Designing a minibinder against bacterial methionine--tRNA ligase

The surface that the binder covers on bacterial methionine--tRNA ligase is a patch of strands and loops, where leucines, methionines and alanines mix with exposed backbone and a few charged side chains. A 90-residue minibinder meets it mainly with its own strands and its second helix. Nothing here rests on measured binding: every structure and every effect is a prediction.

Target sequence: MAEVVAAEPVPKSKKLLKLTVSLGEEQRTMVAGIAEHYAPADLVGKKVVVVVNLEPAKLMGVESNGMVLAGSADGKLAVLTLDRDLPPGAKVR

Starting binder: MSIEEKVRLVLEEFERVERVARENGRIAVKSERLRFDVNGRIVDVEPEVERVAGEYLFWLRIWRGDVVIHEGVNTARNLGRFLREWLRAN

Predicted starting complex, target first:
């Protein structure tokens, strides 16, 4: 689990957000393809499920160290979260 | 079909859709959904490439029926890593 501490649009992209997320003692930047469904302000403070065991990448020139998971149906997208509050860095299985 | 073979097929589809997009000047190319049996459950895996401001980005969607249960954007290599671990867990 990660907590979104900052979010901003990615320049020249209508679909990507740059997120800064907290995993507890560590923060990471991740690029997420959720901008058509979330404004940056909607995300700050939200806890989301992330994949962390990925190689560092640059997407649209933005460093991405992990991946935010989402689901969708009927044209609606939602980020994955837990139904109970756990601290940032909690392991999801 | 083994987990490694499923991952290999998906990685091959990423290469194919990127090639089609480049050769035809397309903004987005979706693969046909690859249908897998995962421990008795049917899931569809959908690779896609999209060109954004001259750069090719990759999307992976995992479908169960008409619902995308997981989707994300990354490099093809990282999406393959995610899929391998997801298949191991399921």
């Amino acid at each position: 689990m990660a907590e979104v501490v900052a979010a901003e649009p990615v320049p020249k992209s209508k679909k990507l957000l740059k997120l800064t997320v907290s995993l507890g003692e560590e923060q990471r930047t991740m690029v997420a393809g959720i901008a058509e469904h979330y404004a940056p302000a909607d995300l700050v403070g939200k806890k989301v499920v992330v994949v962390v065991n990925l190689e560092p990448a640059k997407l649209m020139g933005v460093e991405s160290n992990g991946m935010v998971l989402a689901g969708s149906a009927d044209g609606k997208l939602a980020v994955l979260t837990l139904d109970r509050d756990l601290p940032p860095g909690a392991k999801v299985r | 079909m083994s987990i490694e073979e499923k991952v290999r097929l998906v990685l091959e589809e990423f290469e194919r859709v990127e090639r089609v997009a480049r050769e035809n000047g397309r903004i987005a190319v979706k693969s046909e959904r690859l249908r897998f049996d995962v421990n008795g459950r049917i899931v569809d895996v959908e690779p896609e490439v999209e060109r954004v401001a001259g750069e090719y980005l990759f999307w992976l969607r995992i479908w169960r029926g008409d619902v995308v249960i997981h989707e994300g954007v990354n490099t093809a290599r990282n999406l393959g890593r995610f899929l391998r671990e997801w298949l191991r867990a399921n």

Each mutant is made from the running best and compared with it. Swaps always refer to the binder.

1. Q: Binder Glu50 forms a salt bridge with target Lys15, and binder Asn78 touches target Leu54 and hydrogen-bonds to the backbone of target Glu55. What do E50K and N78D do? A: Predicted affinity is far lower, and the starting design stays. The mutant cannot be placed reliably on the target. Each swap may bring like charges together, though their shares are unknown.

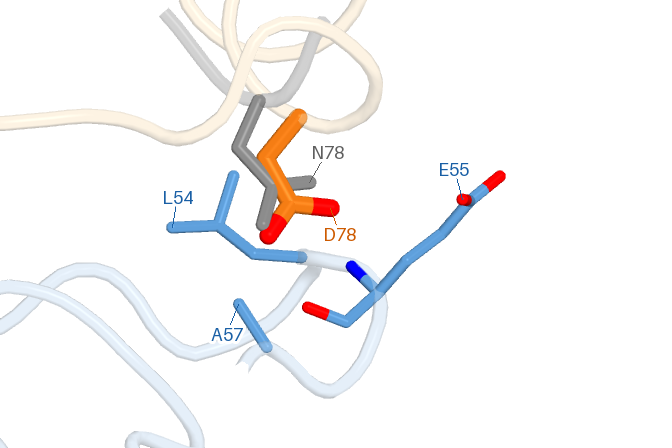
N78D laid onto the earlier pose beside target Leu54, Glu55 and Ala57, with the old side chain gray, the new one orange and target residues blue. Here and below, any dashes link polar atoms that lie close in one sampled model; the text counts only contacts that most of the models share.

2. Q: Binder Glu55 and Asn74 hydrogen-bond to the backbone of target Met60 and Gly66, respectively. How do E55Q and N74H fare? A: The modelled interaction gets much weaker, and both are dropped. No dependable binding position emerges. Bonds to backbone demand precise geometry, which a changed polar group or a bulkier ring could upset.

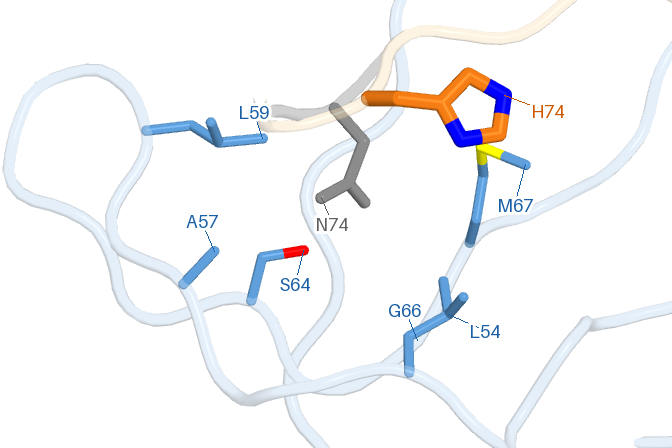
N74H laid onto the earlier pose, among target Leu54, Leu59, Gly66 and Met67.

3. Q: Binder Glu71 pairs backbone to backbone with target Ala70 and hydrogen-bonds to target Ser72, while binder Arg81 bonds to the backbone of target Asn53. What follows from E71L and R81N? A: Predicted affinity is lower, so neither stays. Leu71 turns to target Met67, and Asn81 only grazes target Glu55. Binder His70 takes over the bonds to target Ala70 and Ser72, suggesting that the binder's fourth strand has slipped.

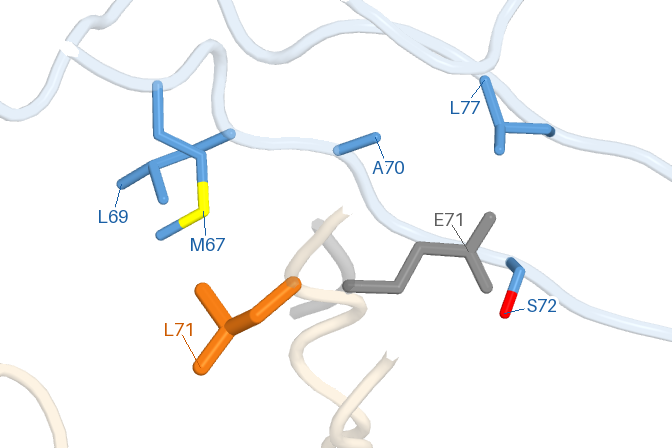
E71L with target Met67, Ala70 and Ser72.

4. Q: Binder Val17, in the first helix, has no lasting target contact, and binder His70 only brushes target Leu69, Ala70 and Leu80. What about V17A with H70A? A: The modelled interaction gets stronger, making this the running best. Neither alanine makes much contact, but binder Trp59 now rests against target Leu16, while binder Val52 leaves target Ser13. Less bulk may let the binder settle differently, though neither swap can be credited alone.

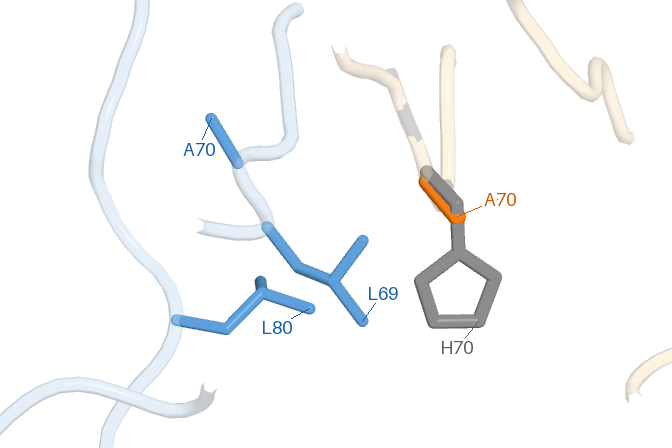
H70A near target Leu69, Ala70 and Leu80.

5. Q: Binder Glu85, in the second helix, lightly touches target Asn53. Does E85D matter? A: Predicted affinity is about the same, and the swap is not kept. The shorter Asp85 gains a hydrogen bond to target Asn53. At the rim of an interface, such a bond may do little more than replace one to water.

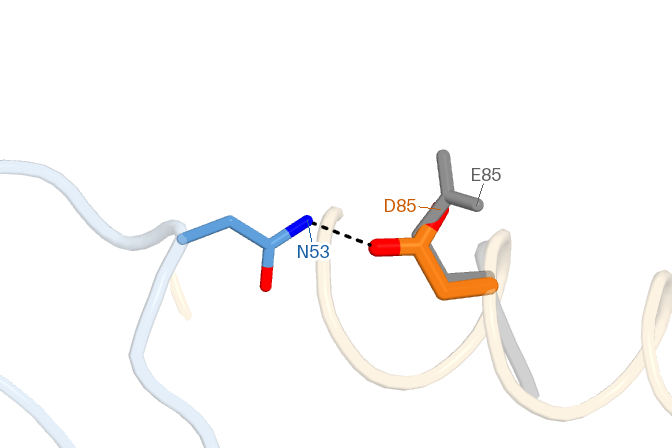
E85D beside target Asn53.

6. Q: Binder Val29, in the first strand, makes no steady contact, and binder Leu79 lies against target Met67. What comes of V29R and L79Q? A: Predicted affinity is higher, and both swaps enter the running best. Arg29 still has no steady partner, and Gln79 keeps the methionine contact. Binder Asn74 now also reaches target Met67, and binder Arg81 meets target Glu55, so the benefit may be indirect.

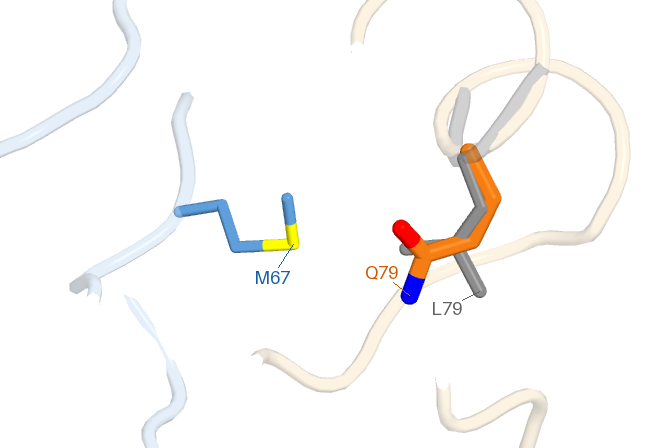
L79Q beside target Met67.

7. Q: Binder Asn78 and Arg81 hydrogen-bond to the backbone of target Glu55 and Asn53, respectively. What happens with N78T and R81M? A: The modelled interaction gets far weaker, and the pair is discarded. Both new residues touch target Leu54, but the hydrogen bonds vanish. Binder Asn74 also loses target Gly66 and Met67, and binder Gln79 loses Met67. Nonpolar contact apparently cannot hold this stretch in place by itself.

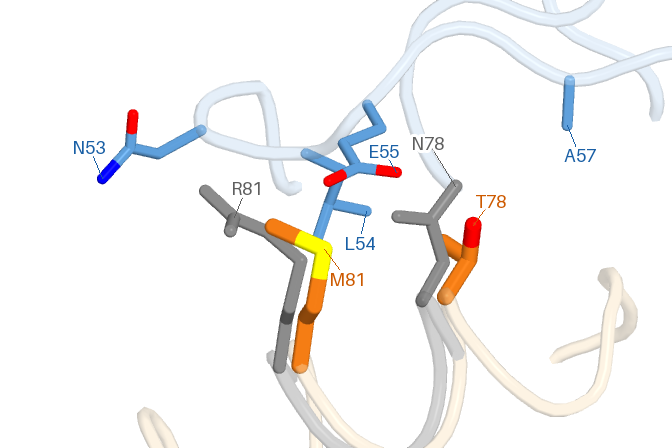
R81M and N78T with target Asn53, Leu54 and Glu55.

8. Q: Binder Glu50 pairs with target Lys15, and binder Asn74 contacts target Gly66 and Met67. What is the effect of E50W and N74W? A: Predicted affinity is much lower, leaving the running best as it is. The prediction finds no convincing complex. Tryptophan cannot supply the salt bridge at 50 and is probably too large at 74; either could be responsible.

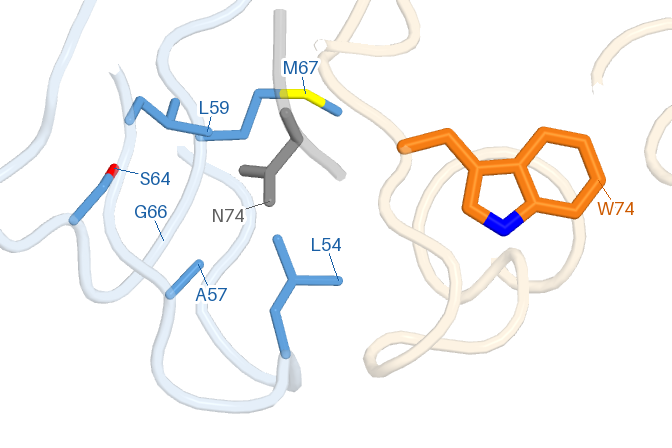
N74W laid onto the earlier pose, among target Leu54, Leu59, Gly66 and Met67.

9. Q: Binder Ala70 just grazes target Ala70, and binder Asn78 sits against target Leu54 and Glu55. How does A70V with N78D turn out? A: The modelled interaction gets weaker, and neither is retained. Val70 reaches target Leu69, and Asp78 keeps the backbone hydrogen bond, but both Asp78 and binder Arg81 stop nestling against target Glu55. Repulsion between the two acids is plausible, although valine may contribute.

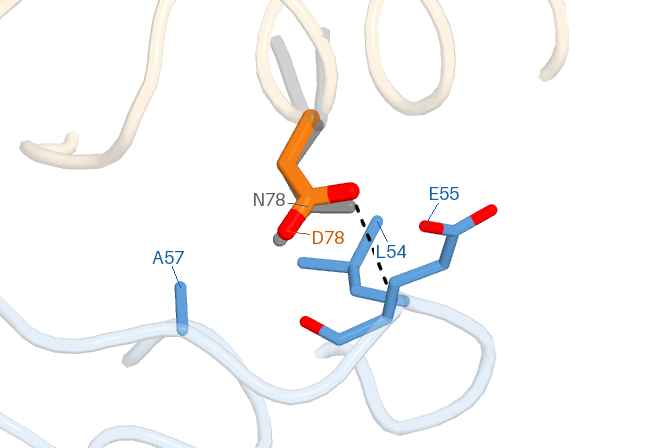
N78D with target Leu54, Glu55 and Ala57.

10. Q: Binder Val73, in the fourth strand, rests on target Ala32. What does the slightly larger side chain of V73I bring? A: The modelled interaction is essentially unchanged, so valine stays. Ile73 adds target Leu16, but binder Leu57 loses that same residue and binder Asn74 loses target Met67. The gain and losses seem to cancel.

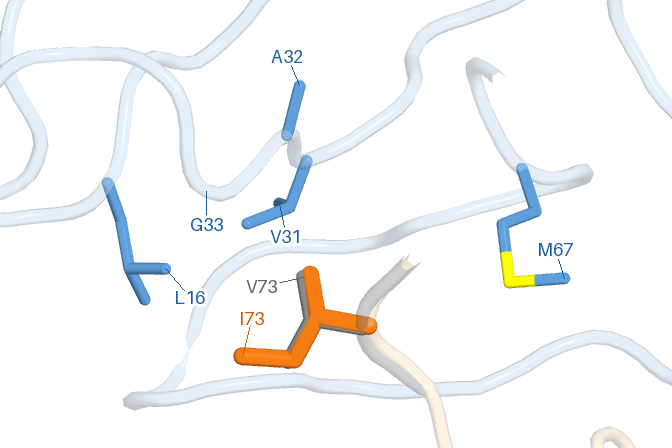
V73I among target Leu16, Val31 and Ala32.

11. Q: Binder Arg81 hydrogen-bonds to target Asn53 and leans on target Glu55. Where does R81K leave things? A: Predicted affinity holds about level, and arginine remains. Lys81 gives up those contacts and lies against target Leu54. The bonds to target Asn53 thus look dispensable, at least while a long, positive side chain is present.

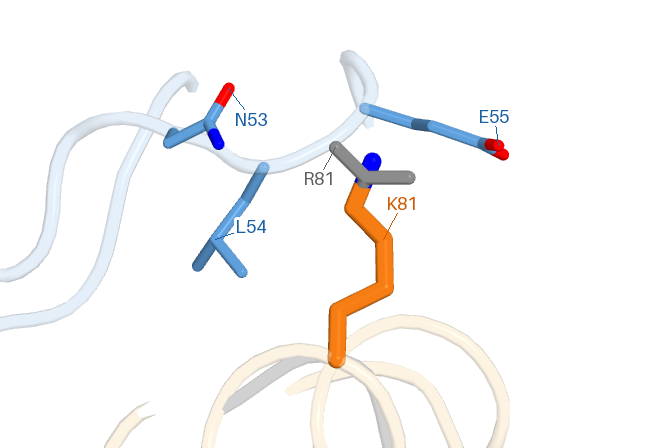
R81K with target Asn53, Leu54 and Glu55.

12. Q: Binder Asn78 bonds to the backbone of the acidic target Glu55. What does N78K do here? A: Predicted affinity is lower, so asparagine stays. Lys78 still touches target Leu54 and Glu55 but loses the hydrogen bond and forms no salt bridge, while binder Arg81 shifts from target Glu55 to Leu54. Taken with the aspartate and threonine mutants, this suggests that a neutral amide fits best.

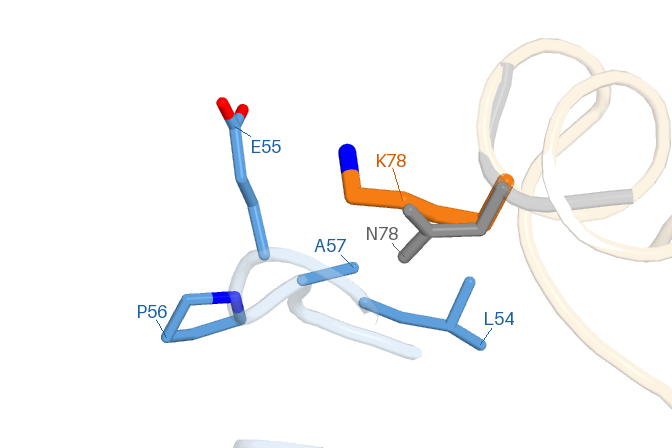
N78K with target Leu54, Glu55 and Pro56.

13. Q: Binder Glu55 lies along target Met60 and bonds to its backbone, while binder Glu71 engages target Ala70 and Ser72. What results from E55M and E71K? A: The modelled interaction gets much weaker, and both are set aside. The binder's placement becomes uncertain. Removing two carboxylates that accept hydrogen bonds probably costs anchors at separate parts of the site.

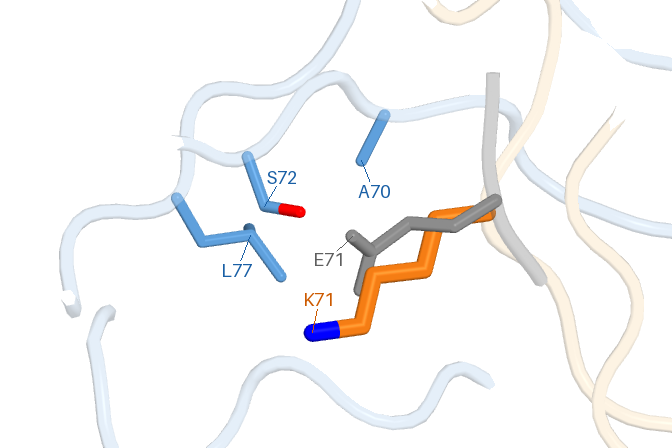
E71K with target Ala70, Ser72 and Leu77.

14. Q: Binder Ala21, in the first helix, has no regular contact with the target. What does A21L change? A: The modelled interaction gets stronger, and this mutant becomes the running best. Leu21 makes no steady target contact either; the only new feature is that binder Arg29 comes near the like-charged target Lys15. The contacts do not explain the gain, which might come from better packing within the binder.

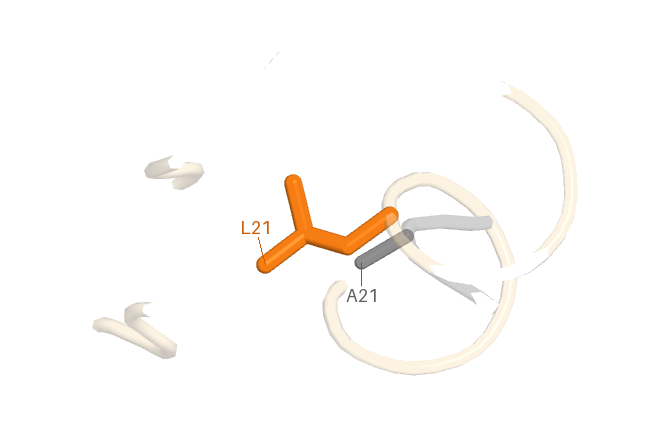
A21L, with no target residue near enough to draw.

15. Q: Binder Leu57 nestles among target Leu16, Leu59 and Met60, and binder Val68 pairs its backbone with target Ser72. How do L57E and V68H fare? A: Predicted affinity is far lower, and neither is adopted. Glu57 keeps only target Leu16. His68 touches target Gly71 and bonds to the Ser72 backbone, but the backbone pairing is gone, and binder Ala53, Trp59 and Val67 lose contacts too. A charge in a hydrophobic cluster and a disturbed strand are both likely costs.

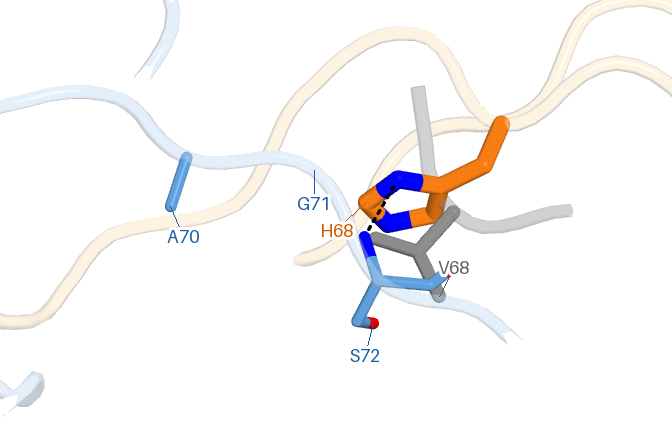
V68H with target Ala70, Gly71 and Ser72.

16. Q: Binder Val52, in the second strand, touches target Met60. What about V52K? A: The modelled interaction gets weaker, so valine is kept. Lys52 still reaches the methionine, but binder Glu50, Ala53 and Leu57 lose close contact with target Lys15, Lys12 and Leu16, respectively. The added positive charge probably pushes this lysine-rich part of the target away.

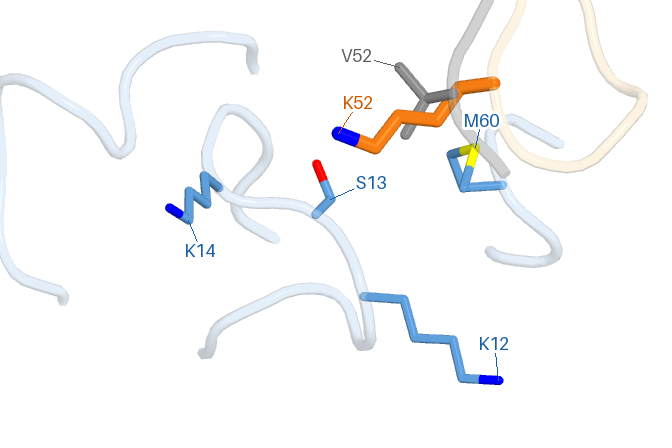
V52K with target Lys12, Lys14 and Met60.

17. Q: Binder Arg29 sits near target Lys15, and binder Phe82 covers target Val51, Met67 and Leu69. What follows from R29L and F82L? A: Predicted affinity is much lower, and the running best stands. Leu29 has no steady contact, and Leu82 no longer reaches target Leu69. The smaller side chain may underfill this hydrophobic patch, though losing arginine could also matter.

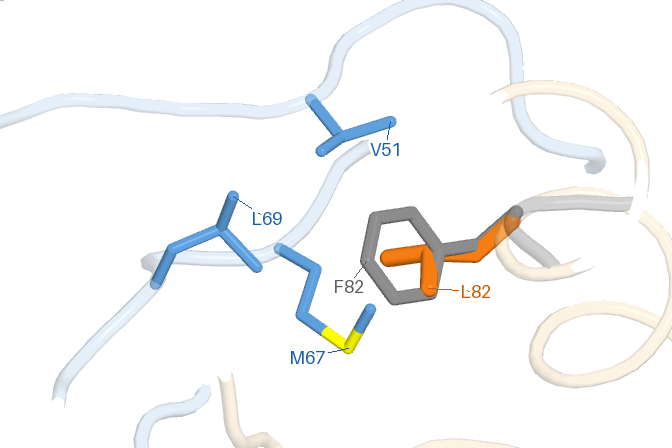
F82L with target Val51, Met67 and Leu69.

18. Q: Binder Glu50 forms its salt bridge with target Lys15, and binder Glu71 bonds to target Ala70 and Ser72. What do E50L and E71F do? A: The modelled interaction gets far weaker, so both glutamates stay. Leu50 still touches target Lys15, while Phe71 keeps the backbone pairing and adds target Leu77. However, the salt bridge and the bond to target Ser72 disappear, and extra nonpolar contact seems a poor substitute.

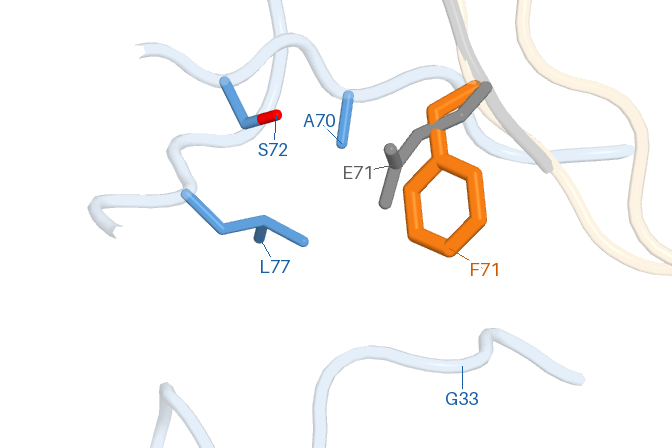
E71F with target Ala70, Ser72 and Leu77.

19. Q: Binder Arg29 lies close to target Lys15, another positive charge. How does R29A turn out? A: Predicted affinity is lower, and arginine is retained. Ala29 has no steady target contact. Removing a like charge might be expected to help, so the contacts do not account for this result; arginine may instead support the binder's own structure.

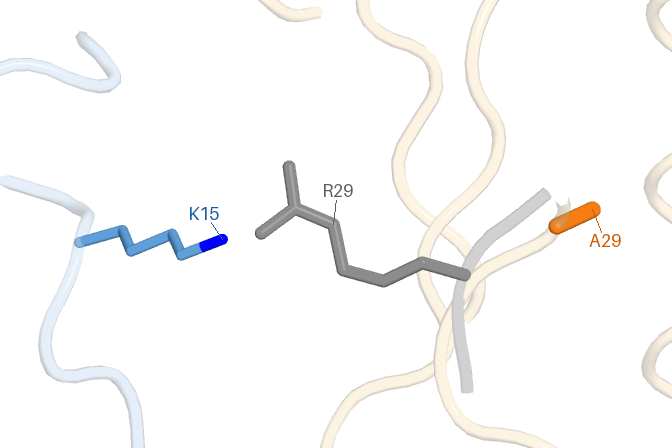
R29A near target Lys15.

The overall best is mutant 14, which carries V17A, A21L, V29R, H70A and L79Q. Its predicted affinity is far higher than the starting design's, and its interface is modelled with confidence.

Final binder: MSIEEKVRLVLEEFERAERVLRENGRIARKSERLRFDVNGRIVDVEPEVERVAGEYLFWLRIWRGDVVIAEGVNTARNQGRFLREWLRAN

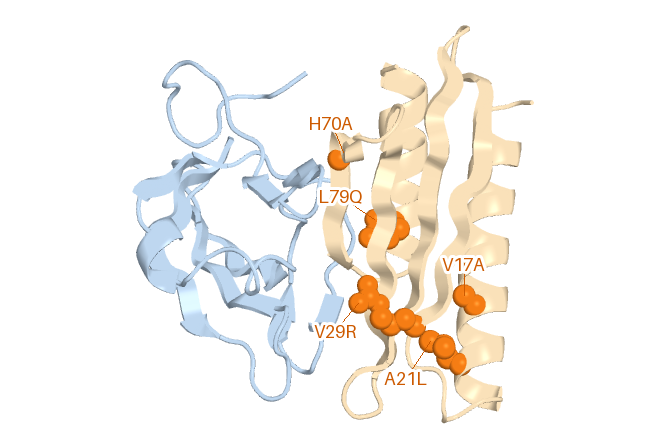
The whole final complex, with the target pale blue, the binder pale orange and side chains that differ from the start as orange spheres.

So what does this target want? The predictions favor a binder whose fourth strand pairs with target Ser72 and Ala70 through Val68 and Glu71. They favor well-placed polar side chains on the binder: Glu50 for target Lys15, Glu71 for target Ser72, and Glu55, Asn74 and Asn78 for the backbone of target Met60, Gly66 and Glu55. Of these, only Asn78 is changed alone, so evidence for the others comes from paired swaps.

The same caution applies to the favored hydrophobic anchors, binder Leu57 against target Leu16, Leu59 and Met60, and binder Phe82 against target Val51, Met67 and Leu69. Elsewhere on the binder, position 73 accepts valine or isoleucine, 81 arginine or lysine, and 85 either acid.

The predictions argue against lysine at binder position 52, charge at 57 or 78, rings at 74, and trading polar anchors for hydrophobic bulk. They favor keeping those anchors while adjusting the binder's rim and scaffold, as with Ala17, Leu21, Arg29, Ala70 and Gln79.